The site on Flavobacterium CsgE, a curli production assembly/transport component, poses a mixed chemical problem. Hydrophobic side chains lie among glutamates on a helix and neighbouring strands, so an antibody Fv must cover greasy surface without stranding charges away from water or hydrogen-bond partners. All structures and binding outcomes here are computational estimates, and none has been measured.

Target sequence: MRGIITDDTKTKMGKDFYDRYYYKYNDIGINADKIVTIGEEYSFARNTAITVSIDNEVIYEFLARPDDEFLDAVAEESVNATFTYLKEKEKERKYFTQY

Starting Fv: VH: QITLKESGPTLVKPTQTLTLTCTVSGFSRRGLQVHWIRQPPGKALEWLGVILFFGAKLYNAAFMSRLTITKDNSKNQVVLTMNNMDPVDTATYYCARFIFLIDKIAYWGQGTLVTVSS VL: DIQMTQSPSSLSASVGDRVTITCKASQDIQFSLAWYQQKPGKAPKLLIYDTSARATGVPDRFSGSGYGTDFTFTISSLQPEDIATYFCQQYFFYPLTFGQGTKLEIK

Numbering is sequential along each chain, not by an antibody scheme.

The first mutant combines heavy-chain L52R and K104M, where the leucine rests against target E77 and the lysine against target F44. Carrying both, the binder is predicted to attach less firmly than the start. No reliable pose emerges, so nothing supports the salt bridge that arginine might seem to offer.

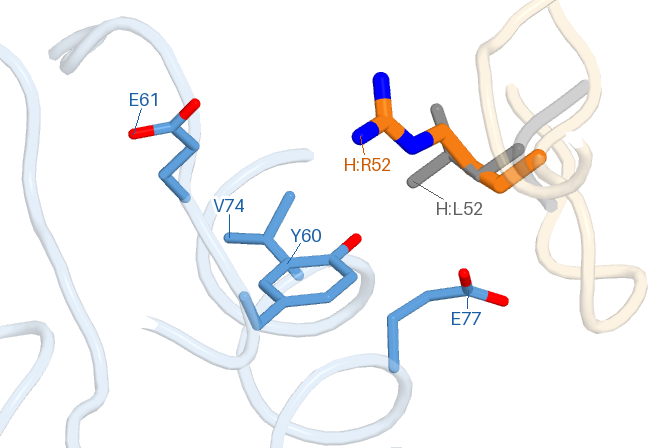
Heavy-chain L52R is overlaid on the earlier pose near target V74 and E77, with the old side chain gray, the new orange and target residues blue. Each close-up shows one of several predicted models, with close polar atoms joined by dashes; a bond that most other predictions lack is treated as absent in the text.

Heavy-chain R30Y replaces an arginine that touches target V58 and I59 and hydrogen-bonds to the V58 backbone, while light-chain Y91M removes a ring from target L63. In this model, the pair appears to leave the binder worse at binding. Its placement is uncertain, but tyrosine may not reproduce arginine's backbone bond.

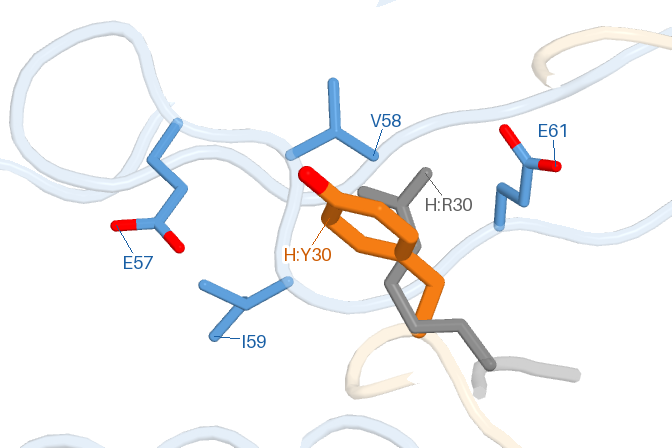
Heavy-chain R30Y is shown with target V58, I59 and E61.

Heavy-chain R30K changes the same arginine, alongside light-chain D50N at an aspartate that contacts target A45 and hydrogen-bonds to N47. These replacements yield a looser predicted binder, with no dependable geometry. At one position or both, a similar side chain is apparently not enough.

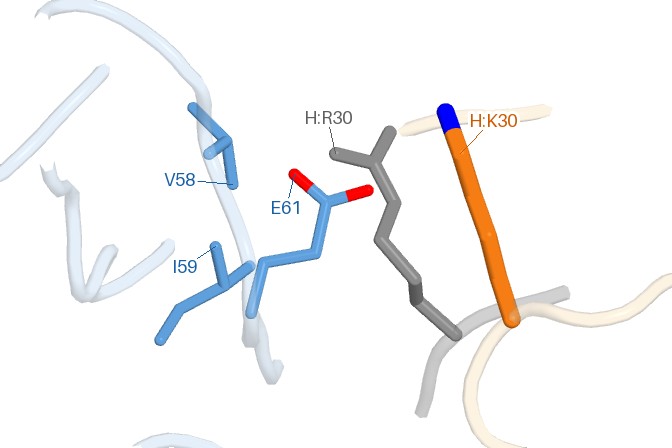
Heavy-chain R30K is overlaid on the earlier pose near target V58 and I59.

Heavy-chain F53I and A56L alter CDR-H2, where the phenylalanine only grazes target E77, and the alanine meets target A73 and E77, bonding to the latter through its backbone. The mutant is a weaker predicted hit than the start. Its contacts are unresolved, though leucine may crowd the helix.

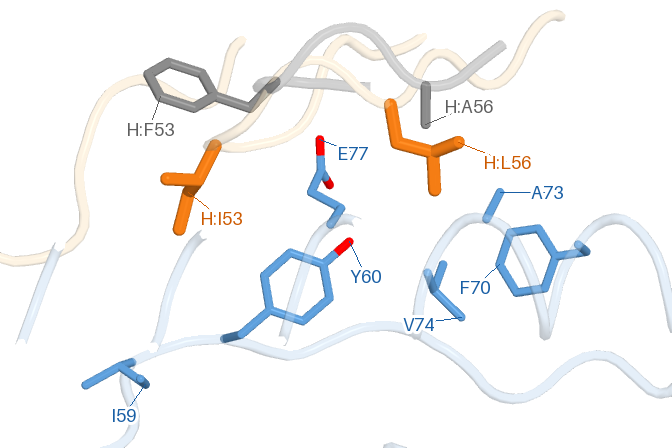
Heavy-chain A56L and F53I are shown with target Y60, A73 and E77.

Heavy-chain L52H changes the leucine beside target E77, and light-chain Y94S removes a ring lying against target R65 and F70. Against the start, the computed result is worse. The model cannot place this mutant securely; lost nonpolar surface is a plausible cost.

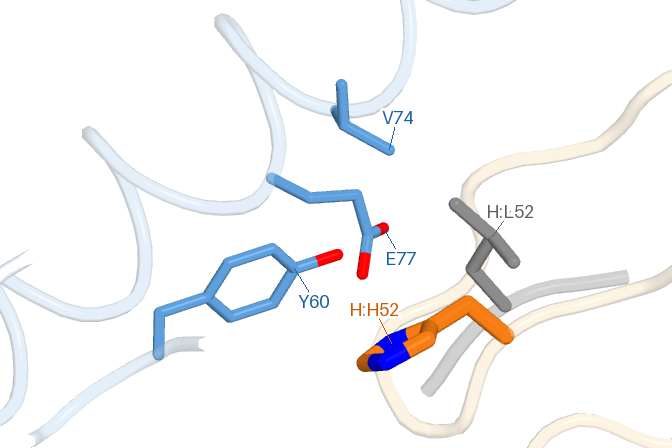
Heavy-chain L52H is overlaid on the earlier pose near target V74 and E77.

Heavy-chain F54Y adds a hydroxyl to a ring covering target E77, N80 and A81, while light-chain S32R enlarges a serine that brushes target N47. With these, the binder is expected to attach less firmly. Either addition could be hard to accommodate, but no trustworthy structure shows which.

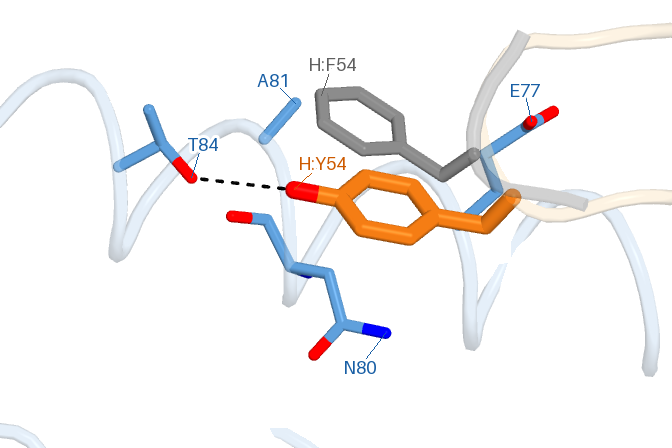
Heavy-chain F54Y is shown with target E77, N80, A81 and T84.

Light-chain D50T and Y91N replace the hydrogen-bond partner of target N47 and the ring on target L63. Modelled binding appears worse, and the start remains the best design so far. The pose is undetermined, although a small, polar asparagine would probably cover leucine poorly.

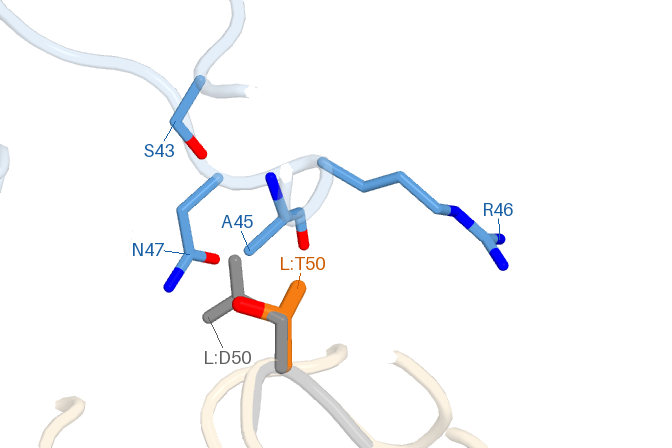
Light-chain D50T is overlaid on the earlier pose near target A45 and N47.

Heavy-chain L52F and G55T change residues that both meet target E77, the leucine by packing and the glycine by a backbone hydrogen bond. Together they yield a tighter predicted binder, and both are carried forward. The phenylalanine spans target F70, A73, V74 and E77. The threonine keeps the backbone bond and adds hydrogen bonds to target E76 and N80. Elsewhere, heavy-chain L58 reaches target A73, and light-chain Y94 gains a backbone hydrogen bond with target D67. The ring probably fills a hydrophobic patch while the hydroxyl satisfies its polar rim, but their contributions are not separated.

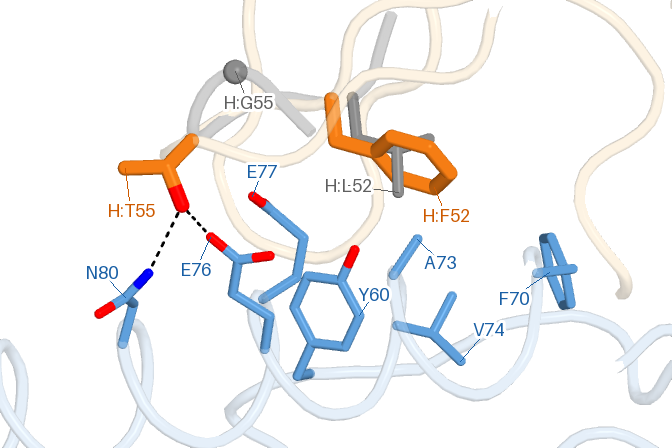
Heavy-chain L52F and G55T are shown with target F70, V74, E76, E77 and N80.

Heavy-chain F52N swaps that ring on the helix for an amide, and light-chain Y49R changes a framework residue without steady target contact. This mutant is a far weaker predicted hit than the best design so far. It has no convincing pose, perhaps because asparagine cannot cover the hydrophobic patch.

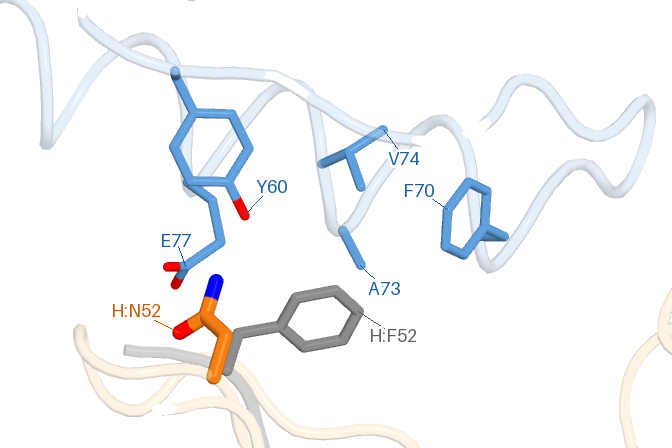
Heavy-chain F52N is overlaid on the earlier pose near target F70, A73 and V74.

Heavy-chain F52S replaces the same ring, together with heavy-chain A56E at the alanine against target A73 and E77. The prediction is far worse. Contacts cannot be assigned, but lost packing and repulsion from the helix's glutamates are both plausible.

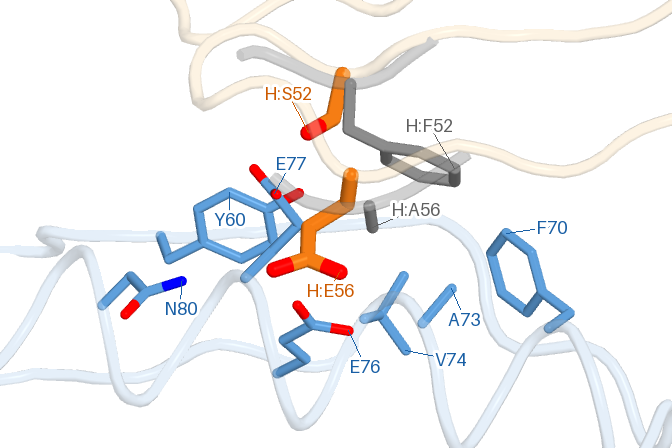
Heavy-chain A56E and F52S are overlaid on the earlier pose near target A73, E76 and E77.

Heavy-chain R30T shortens the arginine along target V58 and I59, now also salt-bridged to target E61, while light-chain F92D replaces a ring on target P66. Carrying these, the binder is predicted to attach far less firmly. No clear arrangement results; the likely costs are a charge pair and a ring against proline.

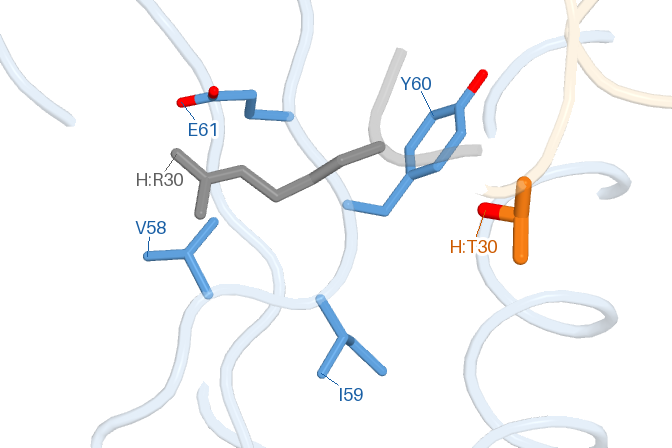
Heavy-chain R30T is overlaid on the earlier pose near target V58, I59 and E61.

Heavy-chain R29K exchanges the salt-bridge partner of target E88, and light-chain P95S replaces a proline with no persistent target contact. In this model, the binder appears far better at binding, and both replacements are kept. Lysine preserves the salt bridge, and serine still makes no steady contact. Heavy-chain L101 gains packing with target L63, while light-chain Y94 gives up its packing and hydrogen bond with target R65 and meets E69. These shifts do not explain so large a gain, though removing proline might let CDR-L3 settle differently.

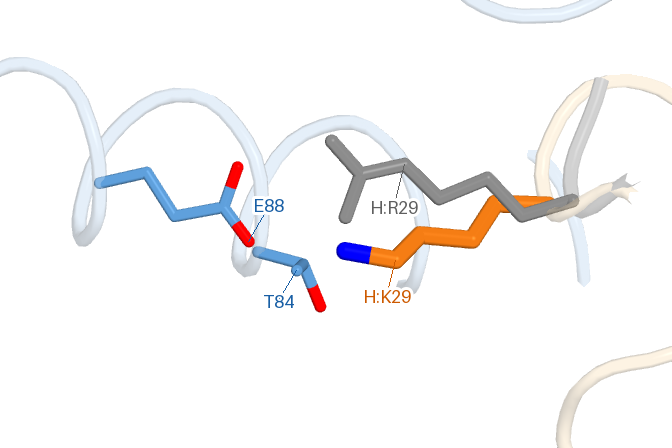
Heavy-chain R29K is shown with target T84 and E88.

Light-chain Y91H and F93I replace the tyrosine on target L63 and the phenylalanine over target P66 and D67. Applied to the new best design, they yield a far looser predicted binder. Histidine leaves L63 and merely skims target N47 and R65, isoleucine retains only D67, and light-chain Y94 loses target E69. Broad rings seem better suited to this stretch of strand and loop.

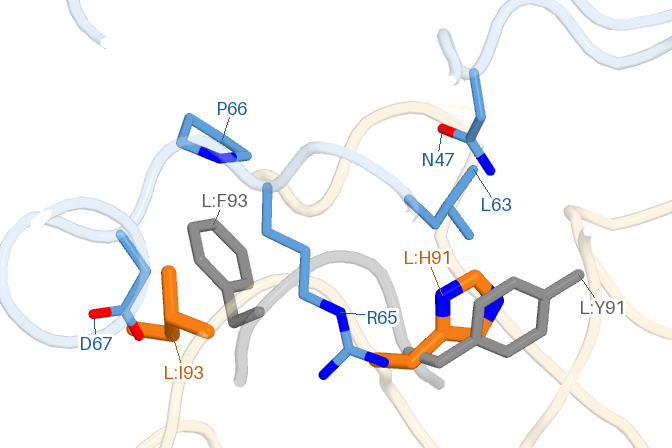
Light-chain F93I and Y91H are shown with target L63, R65, P66 and D67.

Heavy-chain T55I removes the hydroxyl that serves target E76 and N80, and light-chain F92P removes a ring from target P66. The mutant is a far weaker computed hit, with no settled placement. Isoleucine's side chain cannot hydrogen-bond, and proline may distort CDR-L3.

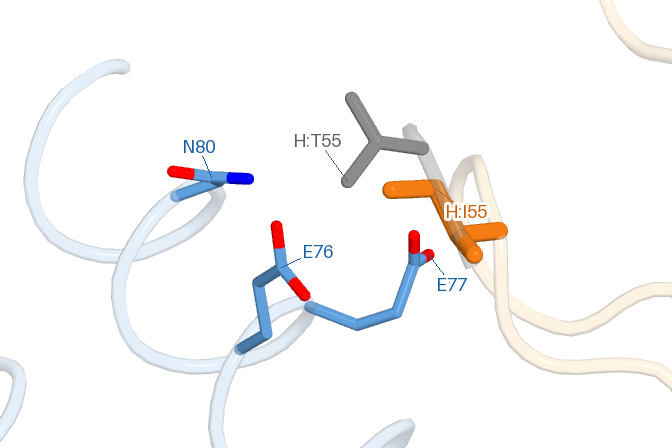
Heavy-chain T55I is shown with target E76, E77 and N80.

Heavy-chain L101Q changes a leucine nestled against target A49, F62 and L63, while light-chain F93M changes the ring over target P66 and D67. Against the best design so far, the prediction is far worse. Glutamine touches target T48 and L63, methionine keeps only D67, and light-chain D50 loses its hydrogen bond to target N47. Poorer coverage of nonpolar surface is the likely cause.

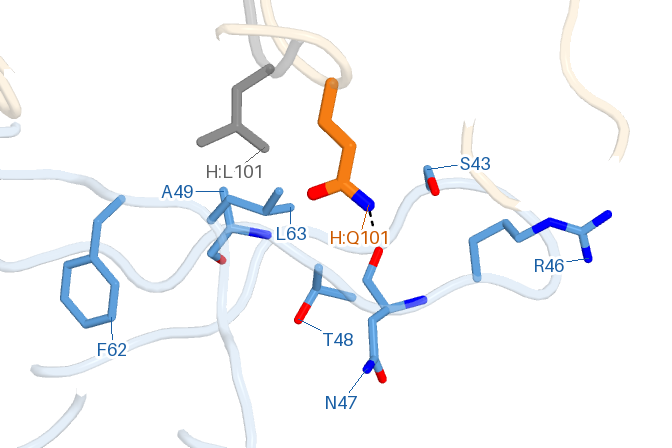
Heavy-chain L101Q is shown with target T48, A49, F62 and L63.

Heavy-chain L58Y enlarges a leucine touching target E69, F70 and A73, and light-chain Y91Q replaces the ring on target L63. With both, the binder is expected to attach far less firmly. The geometry is unclear, leaving crowding at the helix and lost aromatic packing as possibilities.

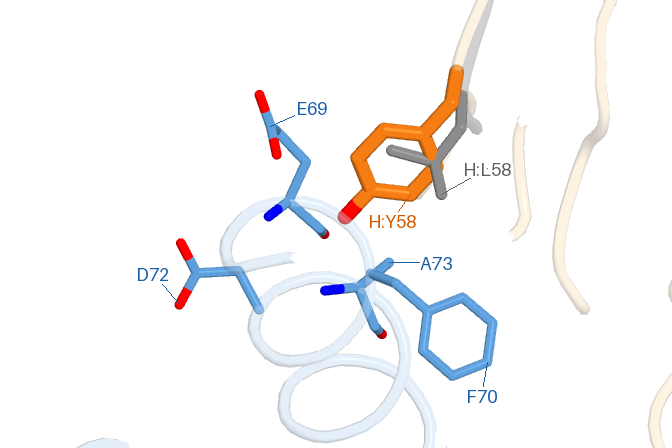
Heavy-chain L58Y is overlaid on the earlier pose near target E69, F70 and A73.

Heavy-chain R30T returns with heavy-chain F54R. The original arginine engages target V58, I59 and E61, and the phenylalanine lies on target E77, N80 and A81. The pair appears to leave modelled binding worse. The binder adopts a different pose, with threonine against target F62 and the new arginine touching target V58 and salt-bridging to E41 and E61. Those charge pairs apparently do not repay the loss of the earlier arrangement.

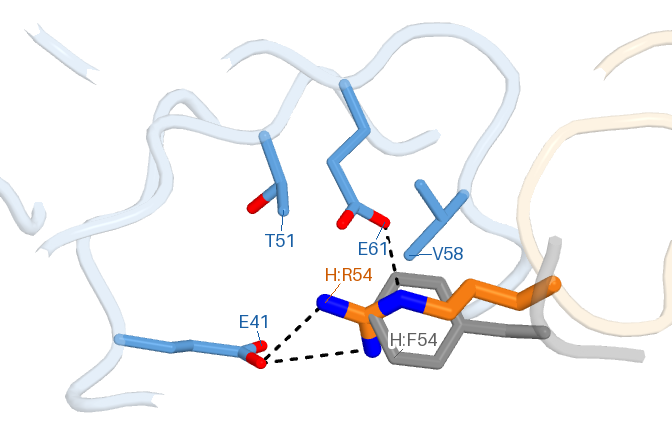
Heavy-chain F54R is shown near target E41, V58 and E61, with the old binder overlaid on the mutant's pose.

Heavy-chain F52L puts leucine back in place of the ring spanning target F70, A73, V74 and E77, while light-chain F31N removes a ring from target R46. They yield a far looser predicted binder whose pose is unresolved. Reduced helix coverage, loss of an aromatic face against arginine, or both could be responsible.

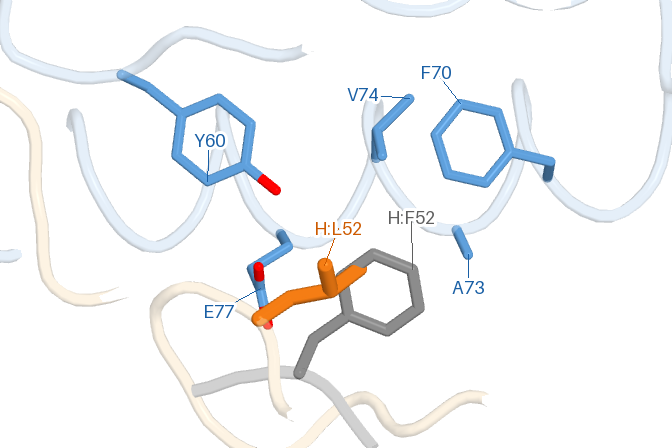
Heavy-chain F52L is shown with target F70, A73, V74 and E77.

The best design overall carries heavy-chain R29K, L52F and G55T with light-chain P95S. It is predicted to bind far better than the start, with moderate confidence in its interface.

Final sequence: VH: QITLKESGPTLVKPTQTLTLTCTVSGFSKRGLQVHWIRQPPGKALEWLGVIFFFTAKLYNAAFMSRLTITKDNSKNQVVLTMNNMDPVDTATYYCARFIFLIDKIAYWGQGTLVTVSS VL: DIQMTQSPSSLSASVGDRVTITCKASQDIQFSLAWYQQKPGKAPKLLIYDTSARATGVPDRFSGSGYGTDFTFTISSLQPEDIATYFCQQYFFYSLTFGQGTKLEIK

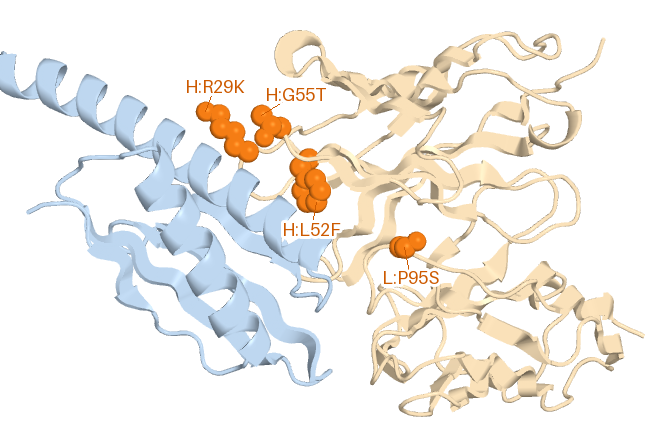
The whole final complex shows the target in pale blue, the binder in pale orange and side chains that differ from the start as orange spheres.

On the target helix, the predictions favor hydrophobic packing bordered by neutral hydrogen-bond partners. That means phenylalanines at heavy-chain 52 and 54, a hydroxyl at 55 for target E76 and N80, a small side chain at 56 and leucine at 58, with the CDR-H2 backbone holding target E77. Positive charge is favored at heavy-chain K29, opposite target E88, and heavy-chain R30, which serves target V58 and E61.

Across the strands and loop, the favored design places nonpolar heavy-chain L101 and aromatic light-chain Y91 on target L63. Light-chain rings at 92, 93 and 94 cover target P66, D67 and F70, light-chain F31 meets target R46, and light-chain S32 and D50 hydrogen-bond to target N47. Light-chain S95 is worth keeping with heavy-chain K29, despite its lack of steady contact.

The predictions discourage shrinking the interface rings, making the hydrophobic contacts polar, adding bulk or acid at heavy-chain 56, and replacing heavy-chain R30. Because every mutant carries a pair of replacements, each single-position preference remains an inference.